Substitutions in a minibinder against a Sphingomonas HPt domain-containing protein

The target, an HPt domain-containing protein from Sphingomonas, had this sequence: MAEFEARMAVLRERFAVRARGDAGLVEAHARNGDRSALRDLCHALAGTAGMFGFSALGDAAGAVEDAVDEGVAEVQLQHLVTQLLAEVQRLPQGR

The starting minibinder had this one: MSEELKRLREELLKDIRDVLEDIAKRLPSSSDLAKDIKYALRMYKDEEDLLKILGRVYKTNKDFSDKVEKVLESVEEYFDEEEELEEEEQ

Structure prediction before any mutation:
Amino acid sequence: MAEFEARMAVLRERFAVRARGDAGLVEAHARNGDRSALRDLCHALAGTAGMFGFSALGDAAGAVEDAVDEGVAEVQLQHLVTQLLAEVQRLPQGR
Amino acid sequence: MSEELKRLREELLKDIRDVLEDIAKRLPSSSDLAKDIKYALRMYKDEEDLLKILGRVYKTNKDFSDKVEKVLESVEEYFDEEEELEEEEQ
């Protein structure tokens, strides 16, 4: 039995649960115009998503982070946030 | 607080890479595993690629089990710290 893979599966599950909770924070930061908090949260999501191969989620979070850094227009930022939230919804439940 | 997590994540990646480099040096240079480690260190897209190879090392080379377990503990500690910091922000 591969103990390493079992421990990794637990961590992957912990990440998925946390990322779904973070979606609420992403929405709140975007709604409040708190771009600094939005950026920092998305940076953390992008980095951690890469540990578990959630590359689409990581790319979406990185795009929001980059958009804040570049100072893009609100319409573009909201589009990227919507895409990020969609990727969070696509995470497996309990897998 | 975000800068603390950035530093912790970069330290974790460095630890993962350092352990894999050490393991590759201690394996025969002709071994498929050593070649695969070197390729992954050059070409990985994300940390999952490196962690999968660590799992393969764990299964096939008991001499390195302690090194691989230390990395896994560091990953677990990173998640514990990240969750603790997130709870404080609520």
């Amino acid at each position: 039995m591969a103990e390493f893979e079992a421990r990794m599966a637990v961590l992957r599950e912990r990440f998925a649960v946390r990322a779904r909770g973070d979606a609420g924070l992403v929405e709140a930061h975007a709604r409040n115009g708190d771009r600094s908090a939005l950026r920092d949260l998305c940076h953390a999501l992008a980095g951690t998503a890469g540990m578990f191969g959630f590359s689409a989620l990581g790319d979406a979070a990185g795009a929001v982070e980059d958009a804040v850094d570049e100072g893009v227009a609100e319409v573009q930022l909201q589009h990227l946030v919507t895409q990020l939230l969609a990727e969070v919804q696509r995470l497996p439940q309990g897998r | 607080m975000s800068e603390e997590l950035k530093r912790l994540r970069e330290e974790l990646l460095k630890d993962i890479r350092d352990v894999l480099e050490d393991i590759a040096k201690r394996l025969p240079s002709s071994s498929d595993l050593a070649k695969d480690i070197k390729y992954a260190l050059r070409m990985y897209k994300d940390e999952e690629d490196l962690l999968k190879i660590l799992g393969r090392v764990y299964k096939t080379n008991k001499d390195f089990s302690d090194k691989v377990e230390k990395v896994l503990e560091s990953v677990e500690e990173y998640f514990d710290e990240e969750e603790e910091l997130e709870e404080e922000e609520q």

The site was largely helical, with a nonpolar stretch (target Phe4, Met8, Leu11, Met51 and Phe52) bordered by target Arg7, Arg14 and Arg18. Binder helices 1, 3 and 4 lay against it. All structures and binding changes here were computed, not measured. Each candidate was built on the baseline, the best design up to that point, and every substitution was in the binder.

With Glu73 to Leu, Glu76 to His and Glu82 to Arg, the binder's predicted hold loosened sharply. No reliable complex emerged. Glu76 had formed a salt bridge with target Arg7, and Glu82 with target Arg18, while Glu73 only grazed Arg7. Stripping acids from beside these arginines was the likely cost.

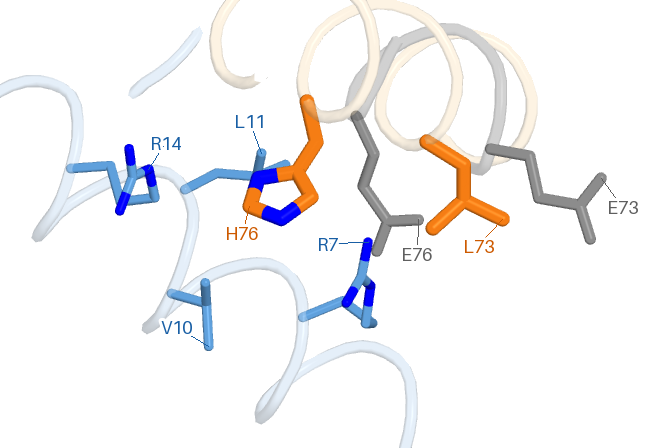
Glu76 to His and Glu73 to Leu near target Arg7, Leu11 and Arg14, with old side chains gray, new ones orange and target residues blue. Each close-up shows one of several predicted models, with close polar atoms joined by dashes; the text goes by what most predictions agree on, which may be fewer bonds.

Arg9 to Trp, Glu47 to Asn and Phe79 to Leu were together expected to weaken binding greatly. Arg9 had rested on target Gly47 and Met51, Glu47 on Met51, and Phe79 on target Leu11, Arg14, Phe15, Thr48 and Phe52. The candidate had no dependable pose to show which change mattered.

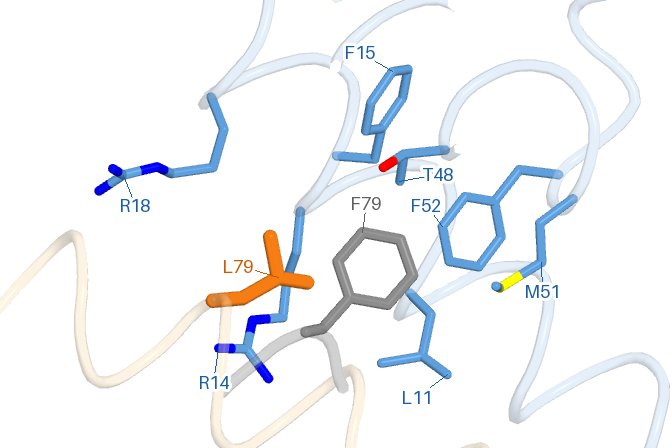
Phe79 to Leu among target Leu11, Arg14, Phe15 and Phe52.

After Phe79 to Leu alone, the binder was predicted to hold on more tightly than the baseline. Leucine kept only target Leu11 and Phe52 as partners, but binder Glu48 gained contact with target Met51 and binder Glu76 paired with target Arg14. The smaller side chain may have let its surroundings settle better. It was kept, and the previous loss now pointed toward Trp9, Asn47 or the combination.

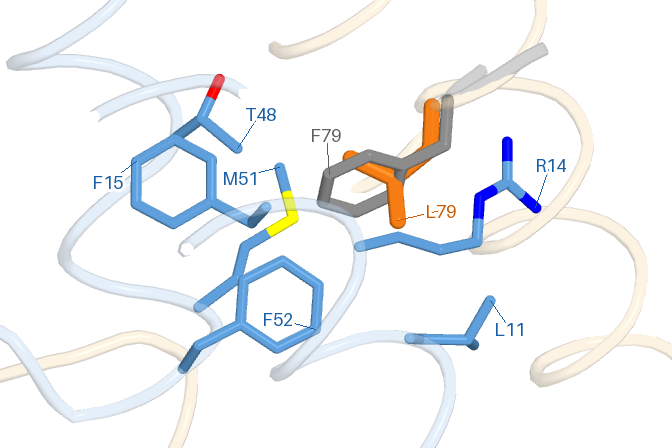
Phe79 to Leu beside target Leu11, Met51 and Phe52.

Carrying Lys6 to Arg, the binder improved in predicted binding. Lysine had touched target His43, whereas arginine sat near the like charge of target Arg39, hardly an obvious advantage. Binder Ser2 gained a hydrogen bond to target Asp40, though binder Glu82 lost one to target Thr48, so any benefit was perhaps indirect. Arg6 joined the baseline.

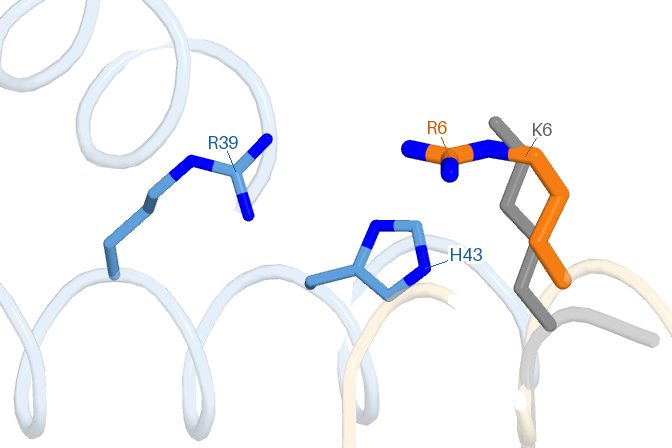
Lys6 to Arg near target Arg39 and His43.

Predicted affinity after Tyr58 to Phe was greatly reduced, and the binder's placement became uncertain. The tyrosine had leaned on target Phe4 and hydrogen-bonded to target Glu3. Phenylalanine lacks only the hydroxyl, suggesting that this group helped position helix 3.

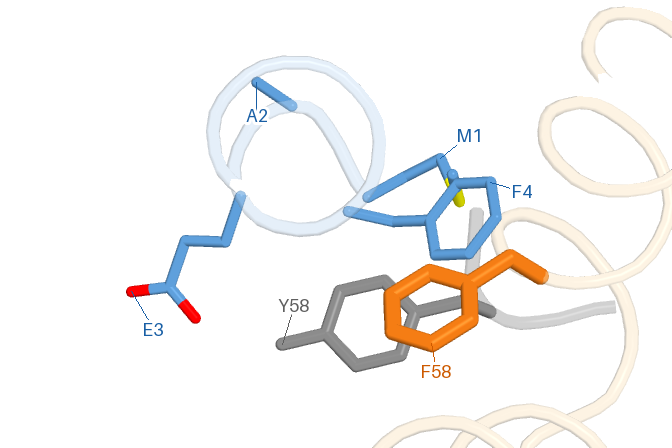
Tyr58 to Phe beside target Glu3 and Phe4.

For the Ser65 to Arg candidate, expected binding was far weaker than the baseline's. Ser65, on helix 4, had no consistent partner on the target, and the candidate gave no credible pose, so contacts did not explain the loss.

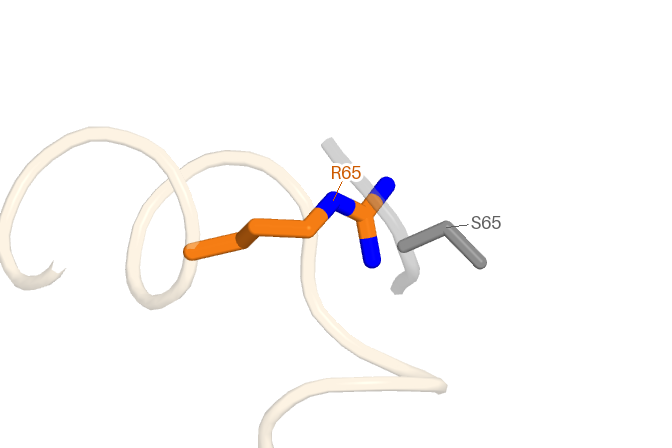
Ser65 to Arg, laid onto the earlier design's pose, with no target residue close enough to draw.

With Lys14 to Glu, Ser65 to Arg and Glu69 to Asn, the modelled hold loosened drastically, leaving no trustworthy complex. Lys14, like Ser65, had made no lasting target contact, and Glu69 had sat near the like charge of target Glu3. Arg65, already damaging alone, was the natural suspect.

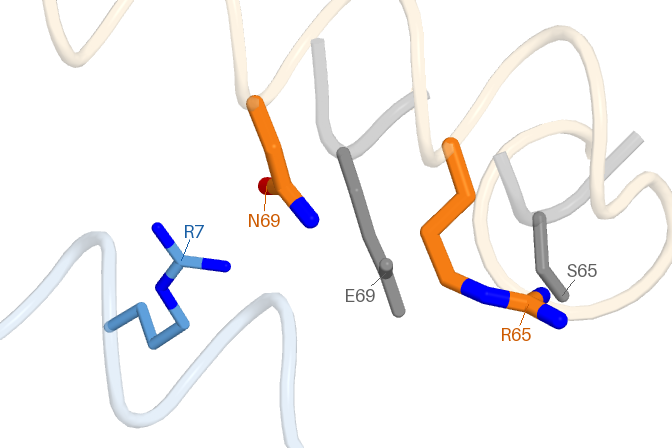
Glu69 to Asn and Ser65 to Arg, laid onto the earlier design's pose, with target Arg7.

Glu69 to Asn alone was expected to leave binding about as it was. It traded the repulsion from target Glu3 for a hydrogen bond to target Arg7, and binder Lys59 paired with target Glu5. These favorable-looking changes brought no net gain, and Glu69 stayed.

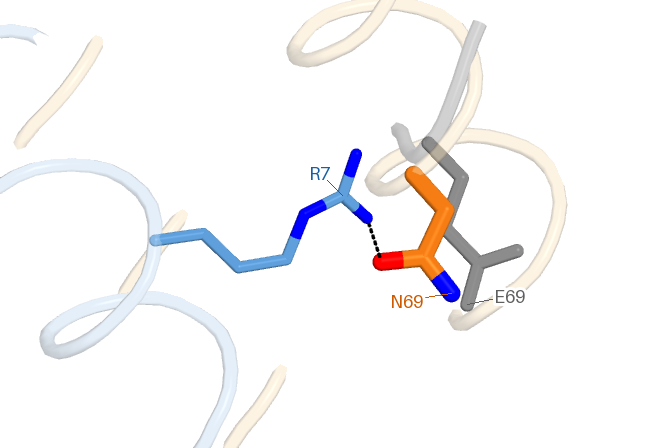
Glu69 to Asn next to target Arg7.

After Arg6 to Lys, Glu48 to Lys and Glu83 to Tyr, the binder was predicted to hold on far more loosely, with no settled pose. The first undid an earlier gain. Glu48 had lain along target Gly50 to Gly53, and Glu83 had formed a salt bridge with target Arg14 and touched target Arg18. Tyrosine could not supply that charge, one plausible cause among several.

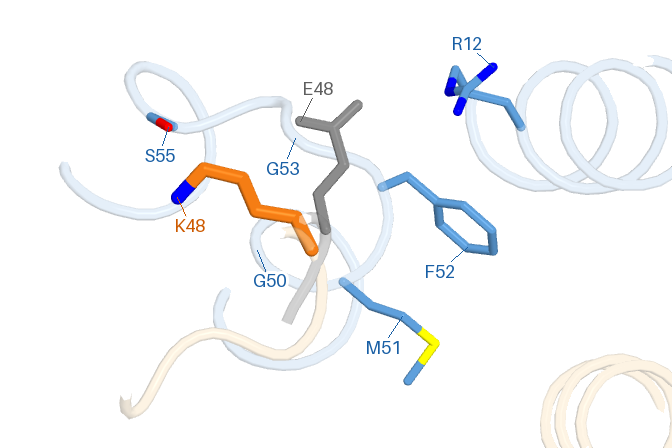
Glu48 to Lys near target Gly50, Met51, Phe52 and Gly53.

Carrying Glu47 to Ile, Tyr78 to Phe and Glu86 to Leu, the binder improved in computed binding. Ile47 offered target Met51 a fully nonpolar partner. Phe78 stayed against target Thr48 and Met51 but gave up its hydrogen bond to Thr48, which bonded to binder Glu82 instead. Glu86 had paired with target Arg18 while sitting near the like charge of target Asp22; Leu86 lay on target Ala44. Better nonpolar matching may have outweighed some lost contact around target Gly50 and Phe52. All three were kept, with no way to divide the credit.

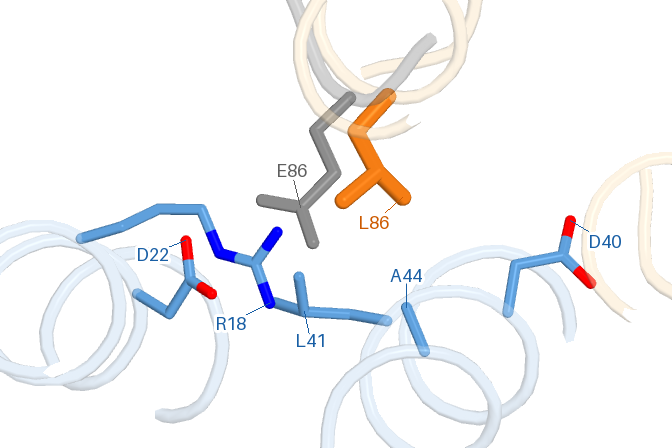
Glu86 to Leu among target Arg18, Asp22 and Ala44.

Computed affinity after Leu79 to Lys was reduced. Lysine still reached target Leu11 and Phe52 but lost leucine's contact with target Arg14. A positive charge probably suited this greasy, arginine-edged spot poorly, and Leu79 remained.

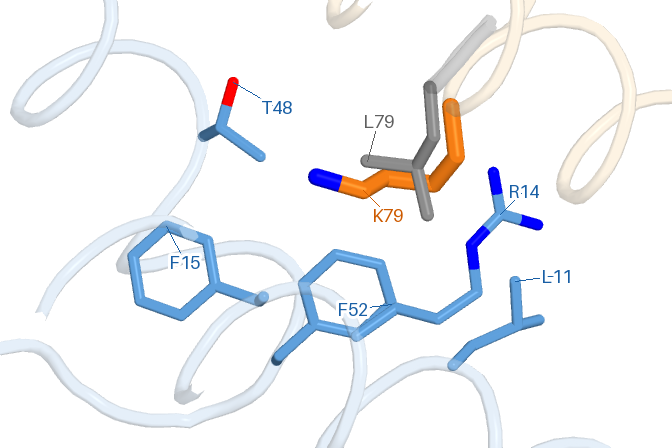
Leu79 to Lys between target Leu11, Arg14 and Phe52.

For the Asp80 to Pro candidate, expected binding was much weaker than the baseline's, with no convincing pose. The substitution removed a salt bridge to target Arg14 and put proline, which cannot donate a backbone hydrogen bond, inside helix 4. Either could have been responsible.

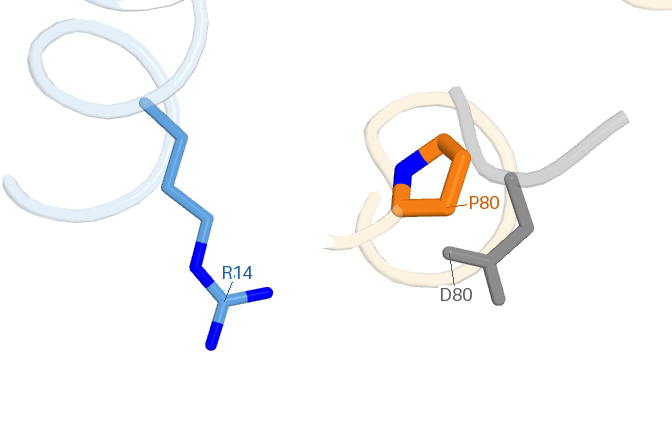
Asp80 to Pro beside target Arg14.

With Leu5 to Ile, the predicted hold was essentially unchanged. Leucine had touched target His43 and Ala44, and isoleucine reached only His43. The position seemed tolerant of a different nonpolar shape, and the baseline stood.

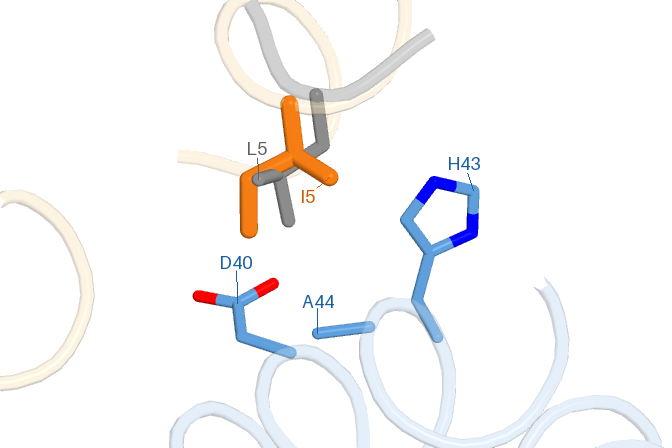
Leu5 to Ile near target His43 and Ala44.

Leu5 to Met, Leu12 to Met and Glu69 to Leu were expected to leave binding much the same. The methionines preserved the leucines' contacts, Met5 with target His43 and Ala44 and Met12 with target Met51. Leu69 exchanged the salt bridge that Glu69 had by then formed with target Arg7 for packing against target Glu3 and Phe4, possibly an even trade. None was adopted.

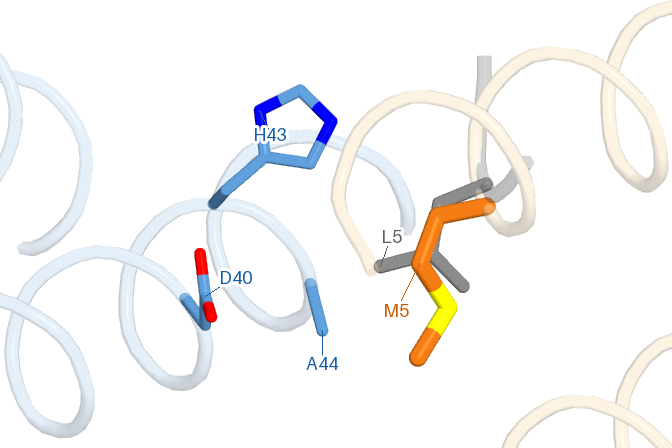
Leu5 to Met near target Asp40, His43 and Ala44.

After Ser2 to Arg, Leu5 to Glu and Glu76 to Leu, the binder was predicted to hold on more loosely. Ser2 had hydrogen-bonded to target Arg39 and His43. Arg2 lost those bonds and brought its charge close to Arg39, although it paired with target Glu65 and Asp69. Glu5 kept target Ala44 but lost His43, while Leu76 retained target Leu11. The new salt bridges apparently did not repay the disruption.

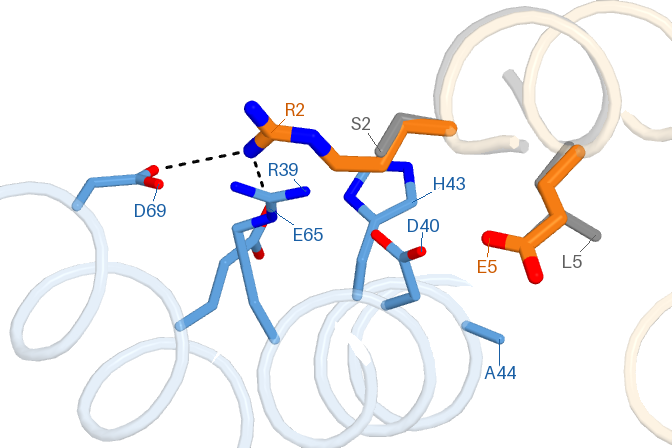
Ser2 to Arg and Leu5 to Glu near target Arg39, His43, Ala44, Glu65 and Asp69.

Carrying Met1 to Ser, Glu48 to Lys and Glu73 to Asp, the binder improved in predicted binding. Ser1 gave up methionine's contact with target Asp40, and Lys48 touched target Met51 and Gly53 where glutamate had touched Gly50 and Met51. Asp73 formed a salt bridge with target Arg7, which Glu73 had not, and binder Glu76 also paired with Arg7. That acidic cluster may have helped, though no change was isolated. All three entered the baseline, showing that Lys48 was acceptable in this setting despite its earlier appearance in a losing candidate.

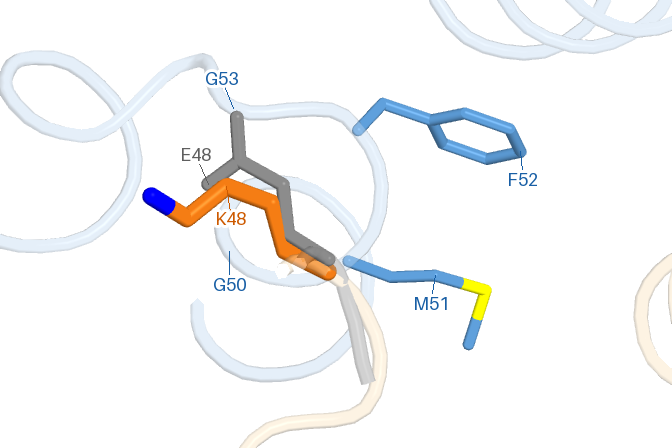
Glu48 to Lys beside target Gly50, Met51 and Gly53.

Predicted affinity after Lys48 to Leu, Glu76 to Trp and Glu82 to His was severely reduced, and no reliable pose remained. Lys48 had touched target Met51 and Gly53, Glu76 had paired with target Arg7, and Glu82 had hydrogen-bonded to target Thr48. Lost polar partners or tryptophan's bulk could have been to blame.

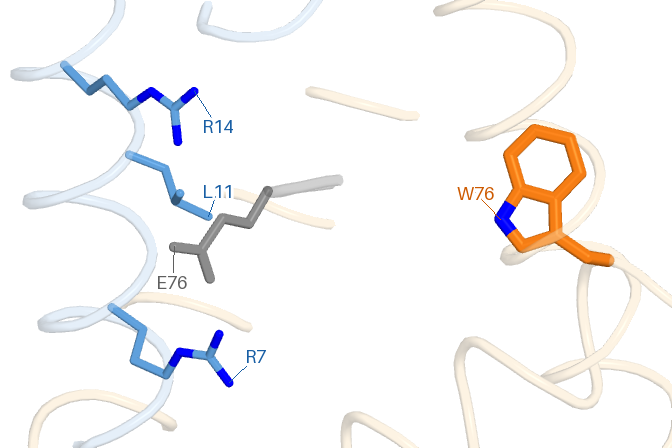
Glu76 to Trp, laid onto the earlier design's pose, near target Arg7, Leu11 and Arg14.

For the candidate with Leu72 to Phe, Glu76 to Lys and Phe78 to Pro, expected binding was far weaker, again without a dependable complex. Leu72 had nestled among target Phe4, Arg7 and Met8, where a ring might crowd. Lys76 reversed the charge facing Arg7, and Pro78 removed a ring from target Met51 while probably straining helix 4.

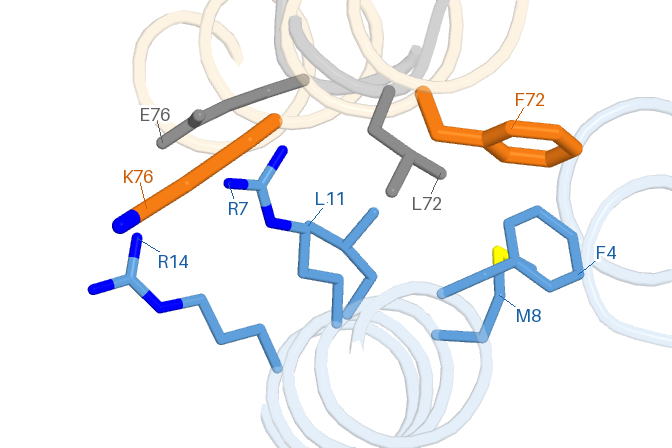
Leu72 to Phe and Glu76 to Lys near target Phe4, Arg7, Met8 and Leu11.

The best design overall carried Met1 to Ser, Lys6 to Arg, Glu47 to Ile, Glu48 to Lys, Glu73 to Asp, Tyr78 to Phe, Phe79 to Leu and Glu86 to Leu. It was predicted to bind far better than the start, with a confidently modelled interface. Its sequence was: SSEELRRLREELLKDIRDVLEDIAKRLPSSSDLAKDIKYALRMYKDIKDLLKILGRVYKTNKDFSDKVEKVLDSVEEFLDEEEELLEEEQ

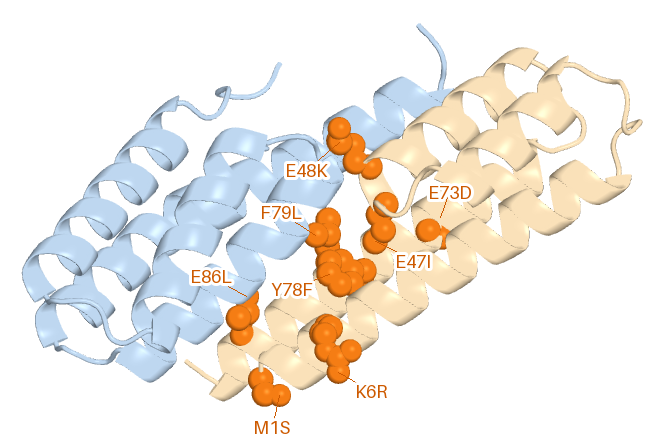
The final complex, with the target pale blue, the binder pale orange and side chains that differ from the start as orange spheres.

The predictions favored a nonpolar center, with binder Leu54, Val68 and Leu72 on target Phe4, and binder Leu12, Ile47 and Phe78 on target Met51. At binder position 79, against target Leu11 and Phe52, leucine did better than phenylalanine or lysine, and position 58 needed tyrosine rather than phenylalanine. On helix 1, they favored arginine at 6, accepted leucine, isoleucine or methionine at 5, and retained a small hydrogen-bonding serine at 2.

Along helix 4, they favored acids facing the target's arginines: binder Asp73 and Glu76 toward Arg7, and Asp80 and Glu83 toward Arg14, with Glu82 bonding to target Thr48. Every candidate that replaced Glu76, Glu82 or Glu83 fared worse, though always alongside other substitutions. The changes to avoid, by these predictions, were removing those acids, putting proline in helix 4, and placing a positive charge at binder position 65 or 79.